The target is a thioredoxin from Paenibacillaceae, a small protein that reduces disulfides through a pair of active-site cysteines. The site takes in the loop bearing its WCGPC motif, the neighboring loops, and parts of the adjoining helices and a strand. The binder is an antibody Fv.

Target sequence: MALIQVSDRDFEEIVMKSKVPVLVDFYADWCGPCRLVAPMLQELSEELHDRAVIVKVNVDDNPMTASEQHIMSIPTMKLFKDGKMAAMMIGLQPKNELTKMIHDLMQDGDHR

Starting design: VH: QVQLQESGPGLVAPSQSLSITCTVSGFSLDRYPINWVRQPPGKGLEWLGMIRGSGITDYNSALKSRLSISKDNSKSQVFLKMNSLHTDDTARYYCARLDDASDSYWGQGTTLTVSS VL: DIVLTQSPASLSASVGETVTITCRASGNIYHEGAWYQQKQGKSPQLLVYYSSYLADGVPSRFSGSGSGTQYSLKINSLQPEDFGSYYCQHHWLYRATFGGGTKLEIK

This is the structural model for those sequences.
Amino acid sequence: MALIQVSDRDFEEIVMKSKVPVLVDFYADWCGPCRLVAPMLQELSEELHDRAVIVKVNVDDNPMTASEQHIMSIPTMKLFKDGKMAAMMIGLQPKNELTKMIHDLMQDGDHR
Amino acid sequence: QVQLQESGPGLVAPSQSLSITCTVSGFSLDRYPINWVRQPPGKGLEWLGMIRGSGITDYNSALKSRLSISKDNSKSQVFLKMNSLHTDDTARYYCARLDDASDSYWGQGTTLTVSS
Amino acid sequence: DIVLTQSPASLSASVGETVTITCRASGNIYHEGAWYQQKQGKSPQLLVYYSSYLADGVPSRFSGSGSGTQYSLKINSLQPEDFGSYYCQHHWLYRATFGGGTKLEIK
């Protein structure tokens, strides 16, 4: 299943108002390293099911979101929970690092 | 296949304005940024600015007051305008698509001579 | 704006030698450095992107390395076709800069 494309119009609703953690992949079509990230994010999305959402924002198509999020380089990934940025990762990231960060954030929401 | 080609006036007097056209094919201008780069004779490459797929522009800070980049997506053309020319603006001017993943895509460049 | 300081400005070497060109950035550019080759009278050609990835068709005798503020291009076993000018390059999302260039000449 293809990852959800998020736009300037629906970023607030899909990302900021989400009930689960959201990993946002900021990319552009001309970005070579961004293409290396895509298959890894697809795999991770399938593993997470409905516990977290992975979305993509094309910075060329969505300049308002890119500006408001202060995106200076791509790929950049931002992890959101409860309408707040929990982490930002610049450049290529190994899948297990992303997996760990998302799982830690989900566990952080549970108290014991 | 991706192609870019510059066309310009060749020779311009000081204090006048430069207008150069970049005609592209093989891709959509609404999807890819186009960069302008110049190279004075015997010298290095200098980035001038760019225009995004959205039409938003960014410029080299040292030249920003003199530069304007625009485009016409329906004609597959990008335009560079530079005002208040001086002889130091003599250079070869390129338009380019600076992809990170494969070959860069550059025009052949067009020479501008600024001379009284 | 990021300023790239490239060294050396010129370099003489013989076929078969190994050479290294360096680029220092005025601020952290992470892994977003690139290297271009330009032969006399031709447009620049991408060699290396994202610090160390070779562009399509680039021979493996070329290698890039570095992160943060210092980047290098290494050319092993120089061939006659490798002589020309080399530029480091960086761009943020929509802003770019080039180093001053290195002219690589046959000794």

Binder residues carry HC or LC for the heavy or light chain, and residues without a prefix belong to the target. Numbering runs sequentially along each chain, not by an antibody scheme. All structures and binding effects here are inferred by computation, and none has been measured. Each trial is compared with the parent, meaning the best design so far.

In the starting model, the target's W30 is surrounded by HC Y32, HC P33, HC D99, LC H91 and LC L93, while HC D100 hydrogen-bonds to its backbone. On one side, HC R31 and LC Y94 meet an acidic patch formed by D29, D60 and D61. On the other, light-chain tyrosines lie against the target's P33, L36, I90 and L92.

In the first trial, HC R31Y + HC D99G seems to diminish predicted affinity greatly. In the parent, HC R31 in CDR-H1 forms salt bridges with D29 and D61, and HC D99 in CDR-H3 rests against W30. Tyrosine cannot supply the positive charge, and glycine gives up the side chain while making the loop more flexible. Either loss could matter, but the variant has no reliable bound structure, and the two mutations cannot be separated.

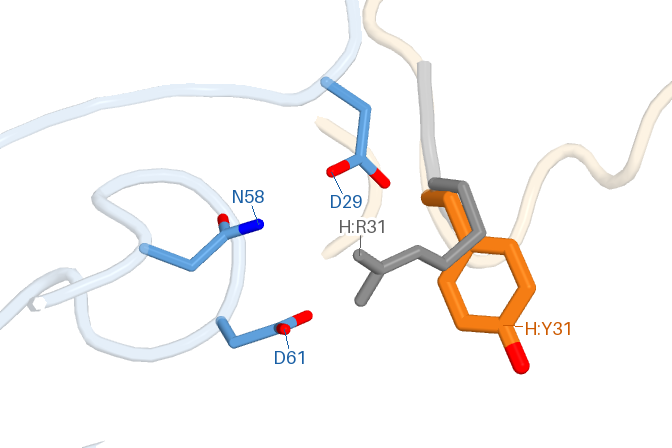
HC R31Y is laid onto the parent's pose near target D29, N58 and D61, with the old side chain gray, the new one orange and the target's residues blue. Here and below, any dashes link polar atoms that lie close in one sampled model; some don't hold up in repeat predictions, and the text doesn't count them.

When HC Y32K + LC L93M is modeled, the complex is strongly destabilized. HC Y32 in CDR-H1 normally lends its ring to W30. LC L93 in CDR-L3 sits among W30, V59, I71 and I74, with a main-chain hydrogen bond to M72. Lysine is probably a poor substitute for an aromatic wall, and flexible methionine may fit this hydrophobic hollow less well than branched leucine. The variant cannot be placed with enough confidence to check either idea.

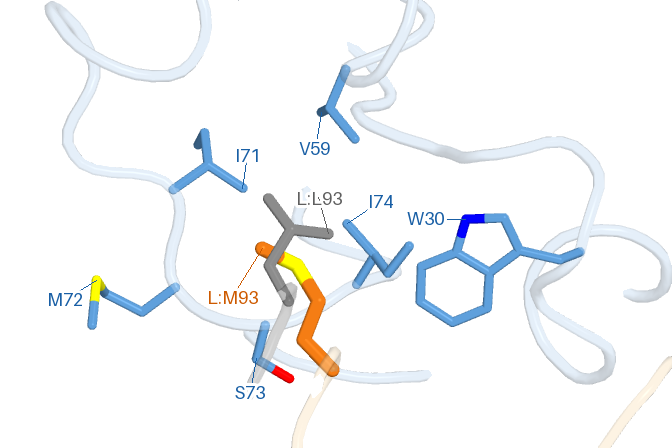
LC L93M is shown among target W30, V59, I71, M72 and I74.

If the binder takes on HC R31D + HC D100Q, its predicted engagement with the target is impaired. The first mutation puts a negative charge where arginine paired with D29 and D61, so repulsion is plausible. HC D100 bonds to W30 through its backbone, which glutamine could in principle still do. With no dependable model of the new complex, its share in the loss is unclear.

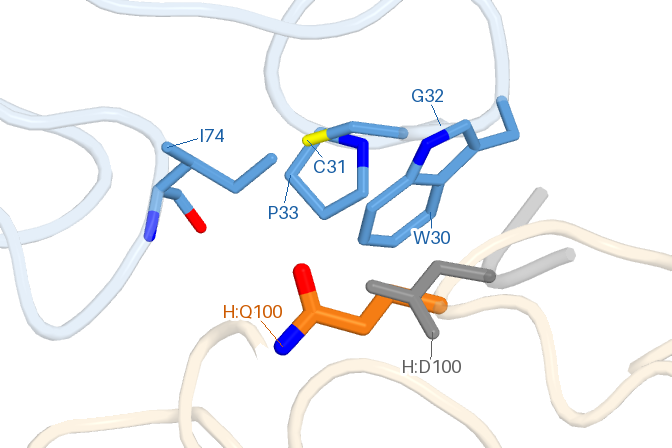
HC D100Q is shown beside target W30, C31, G32, P33 and I74.

The combination HC D30T + HC A101I + LC L93W is computed to be highly unfavorable. In the parent, HC D30 makes no lasting contact and HC A101 only grazes G32 and R35. Suspicion therefore falls on LC L93, whose hollow may be too small for tryptophan. That remains an inference, since three residues change and no convincing binding mode emerges.

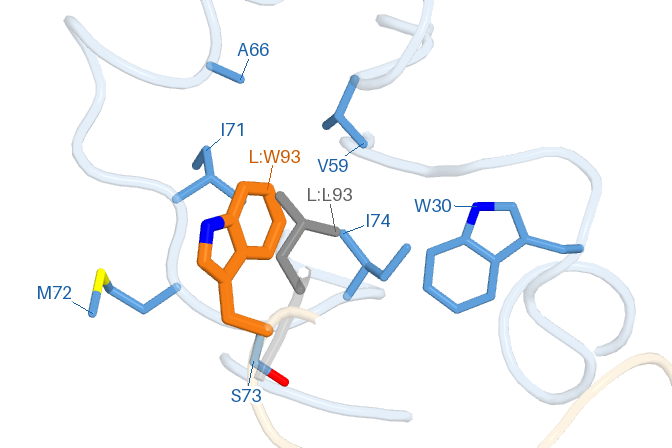
LC L93W is shown with target W30, V59, A66, I71, M72 and I74.

The predicted consequence of LC Y94L is much weaker binding. This CDR-L3 tyrosine hydrogen-bonds to D60, and leucine has neither its hydroxyl nor its reach. The new contacts cannot be modeled reliably, but here the loss belongs to one mutation, suggesting that the polar tip, the ring or both help seat the loop.

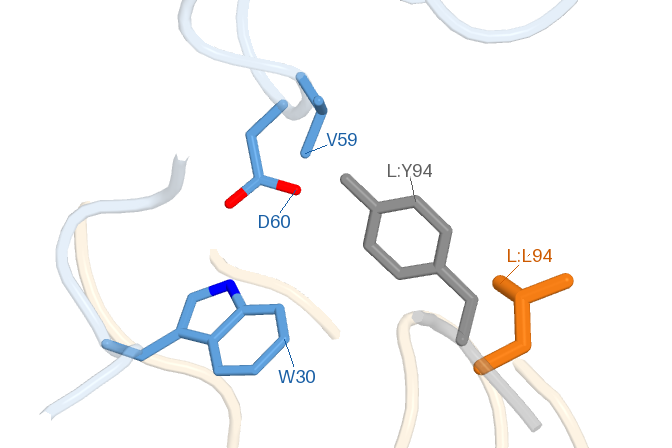
LC Y94L is shown near target W30, V59 and D60.

HC S54D + LC Y30S appears to cut predicted affinity sharply. HC S54 in CDR-H2 just brushes D60, so aspartate would bring like charges together. In CDR-L1, serine removes the ring that LC Y30 lays on I90. Both are reasonable suspects, and the variant settles into no clear pose that could distinguish them.

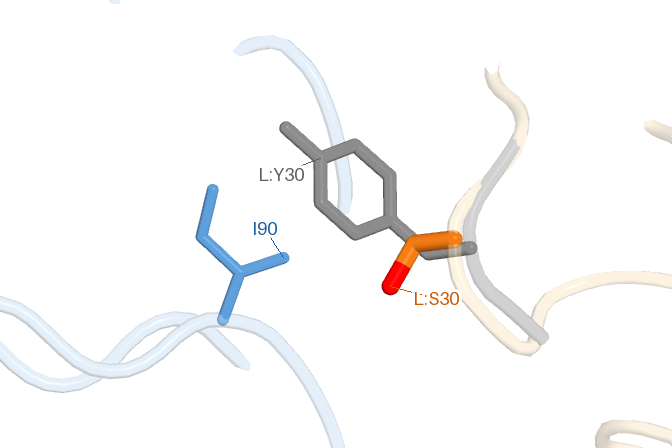
LC Y30S is shown beside target I90.

Modeling HC S54R + LC W92A stabilizes the complex, and this variant becomes the parent. Where serine hardly reached D60, HC R54 lies along D61 and P63 and hydrogen-bonds to the D61 backbone. A long, positive side chain plausibly suits this acidic edge. LC A92 gives up the tryptophan's contacts with M72 and S73, but LC L93 and LC Y94 now pack against M72. The gain could come from either chain.

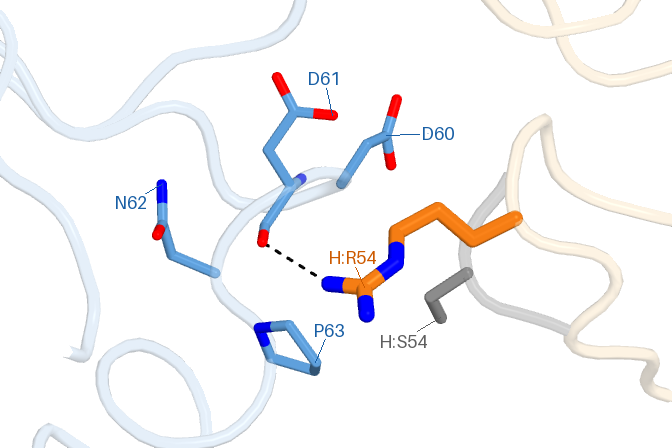
HC S54R is shown with target D60, D61, N62 and P63.

With HC P33D, engagement is expected to be severely impaired. This CDR-H1 proline presses against W30. Aspartate puts a charge beside the indole and frees a backbone that proline held stiff, either of which could explain why the model no longer finds a well-defined complex.

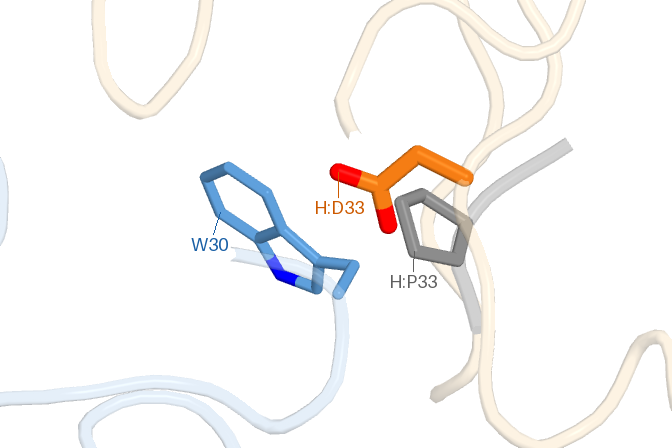
HC P33D is shown next to target W30.

HC R54W is predicted to be very unfavorable. The arginine's hydrogen bond and packing at D61 and P63 give way to an uncertain pose. Bulk alone is evidently not enough: tiny serine is tolerated here, so a rigid indole may fit poorly as well as lacking the charge.

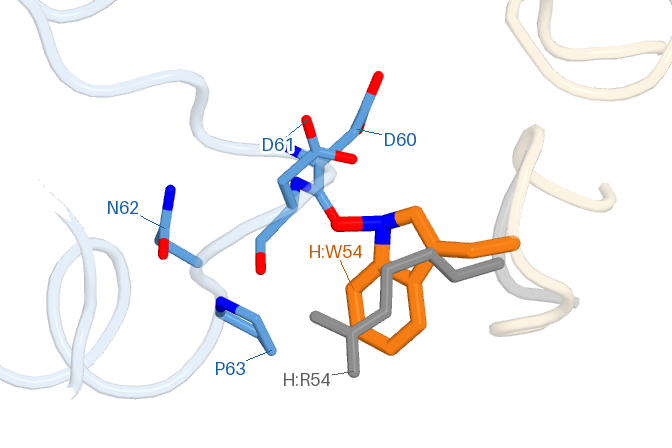
HC R54W is shown with target D60, D61, N62 and P63.

The computed consequence of HC G53P is stronger binding, and the mutation is carried forward. Glycine made no persistent contact, whereas proline packs against D60 and may also stiffen CDR-H2. The surroundings adjust: LC Y94 recovers its hydrogen bond to D60 and HC R31 packs against D29, while the HC R31 salt bridge to D61 and the HC R54 contacts with D61 drop out.

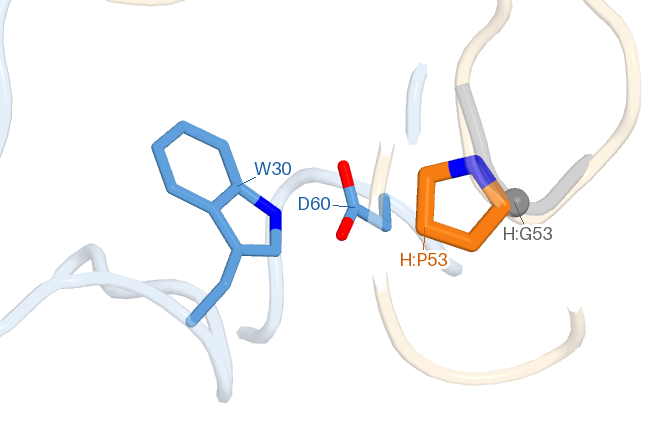
HC G53P is shown near target W30 and D60.

LC E32Q seems to leave predicted affinity intact, and the parent is retained. The CDR-L1 glutamate hydrogen-bonds to S73, whereas glutamine, which can donate as well as accept, bonds to the I74 backbone. HC R54 and LC L93 pick up contacts while HC R31 and LC Y53 lose some, which looks like an even exchange.

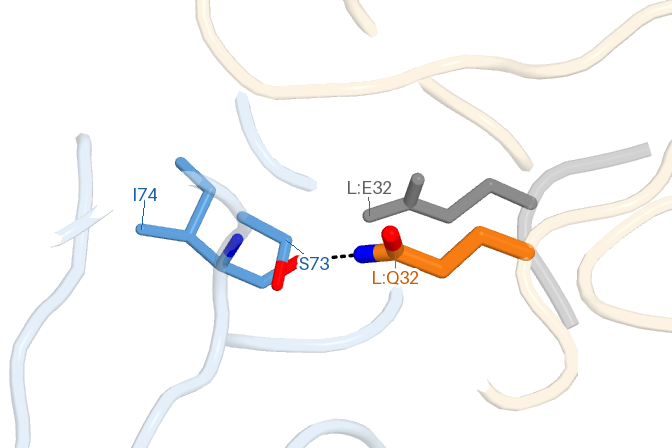
LC E32Q is shown beside target S73 and I74.

When HC I56N + HC L98T + HC A101L is modeled, the complex is stabilized, and all three pass into the new parent. In CDR-H3, HC T98 meets W30 where leucine had no regular contact, and HC L101 turns alanine's glancing touch into real packing against W30. HC N56 only skims P63, where isoleucine had no steady contact left. HC D100 gains a backbone hydrogen bond to W30 and a salt bridge to R35, although HC D99 leaves W30 and HC R31 leaves D29. A better fit of CDR-H3 around the tryptophan is a likely reason, but no single mutation can take the credit.

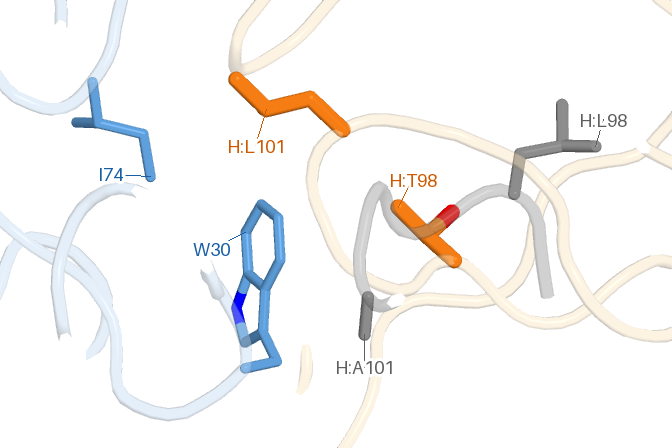
HC A101L and HC L98T are shown near target W30 and I74, with the old binder laid onto the new pose.

If the binder acquires HC L101Y + LC Y30F + LC Y53I, its engagement is predicted to suffer. HC Y101 exchanges leucine's contact with W30 for packing and a backbone hydrogen bond at I74. LC F30 still covers I90, while LC I53 in CDR-L2 loses the tyrosine's faint contacts with L36 and L92. Leaving W30 may cost more than the new hydrogen bond returns, though the light-chain mutations could also contribute.

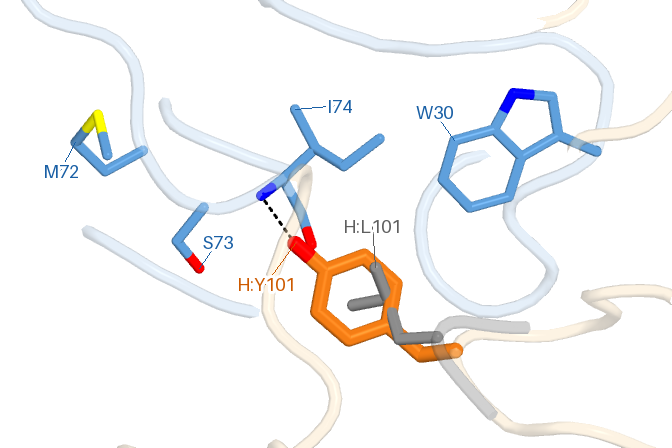
HC L101Y is shown with target W30, M72, S73 and I74.

HC R31K + LC G33L has essentially no computed effect, so the parent stays. By now HC R31 has lost its salt bridges and merely grazes W30, as does lysine, which keeps the charge. Neither LC G33 nor LC L33 makes a sustained contact with the target. LC Y94 gains packing against M72 without evident benefit.

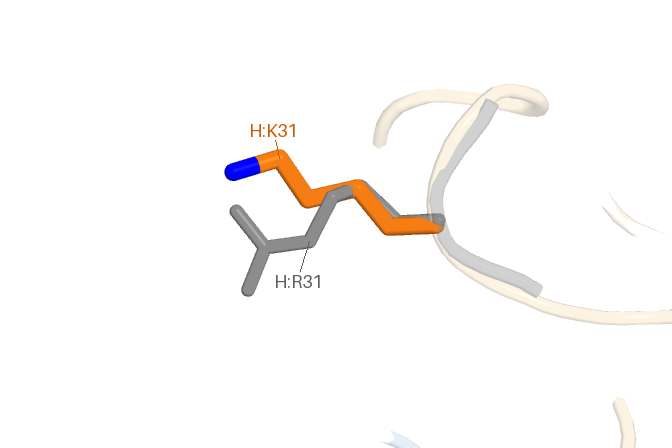
HC R31K is shown with no target residue close enough to draw.

On the current parent, the predicted consequence of LC E32Q is weaker binding. Glutamine keeps the hydrogen bond to S73 but loses glutamate's packing there, while HC R31 regains its salt bridge to D29. These small shifts do not clearly explain the loss. The same mutation was neutral earlier, when it reached the I74 backbone, so its effect appears to depend on the surrounding interface.

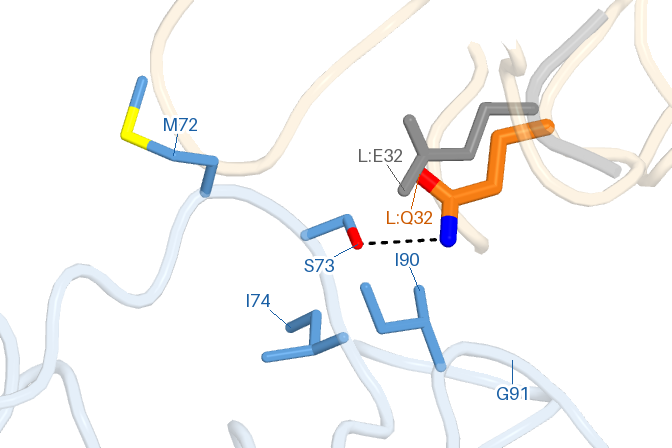
LC E32Q is shown among target M72, S73, I74, I90 and G91.

The best design overall carries HC G53P + HC S54R + HC I56N + HC L98T + HC A101L + LC W92A. It is predicted to bind far better than the starting design, with moderate confidence in the modeled interface.

Final design: VH: QVQLQESGPGLVAPSQSLSITCTVSGFSLDRYPINWVRQPPGKGLEWLGMIRPRGNTDYNSALKSRLSISKDNSKSQVFLKMNSLHTDDTARYYCARTDDLSDSYWGQGTTLTVSS VL: DIVLTQSPASLSASVGETVTITCRASGNIYHEGAWYQQKQGKSPQLLVYYSSYLADGVPSRFSGSGSGTQYSLKINSLQPEDFGSYYCQHHALYRATFGGGTKLEIK

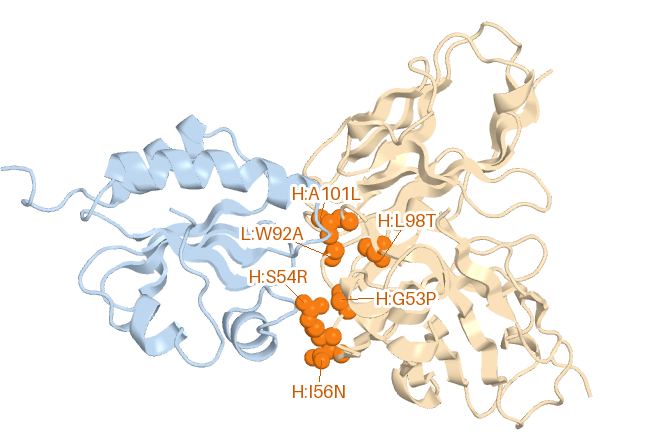
The whole final complex is shown with the target pale blue, the binder pale orange and the side chains that differ from the start as orange spheres.

The predictions favor, above all, a close enclosure of the target's W30 by uncharged side chains, here HC Y32, HC P33, HC T98, HC L101 and LC L93. Leucine suits LC 93, where it also reaches V59, I71, M72 and I74 and pairs with the M72 backbone. HC D100 holds the active-site loop through hydrogen bonds to the W30 and G32 backbone and a salt bridge to R35. At the acidic D60 and D61, the models favor proline at HC 53 and arginine at HC 54. Tyrosine at LC 94 is worth keeping, although its bond to D60 comes and goes. Across the site, the rings of LC Y30 and LC Y50 cover the target's I90, P33 and L92, and LC E32 supplies a polar partner for S73.

The clearest things to avoid, each modeled alone, are aspartate at HC 33, tryptophan at HC 54, leucine at LC 94 and, in the final setting, glutamine at LC 32. With less certainty, because those mutations came in groups, the predictions also disfavor acids facing the acidic patch, replacement of LC L93, and trading away packing on W30 for a hydrogen bond elsewhere.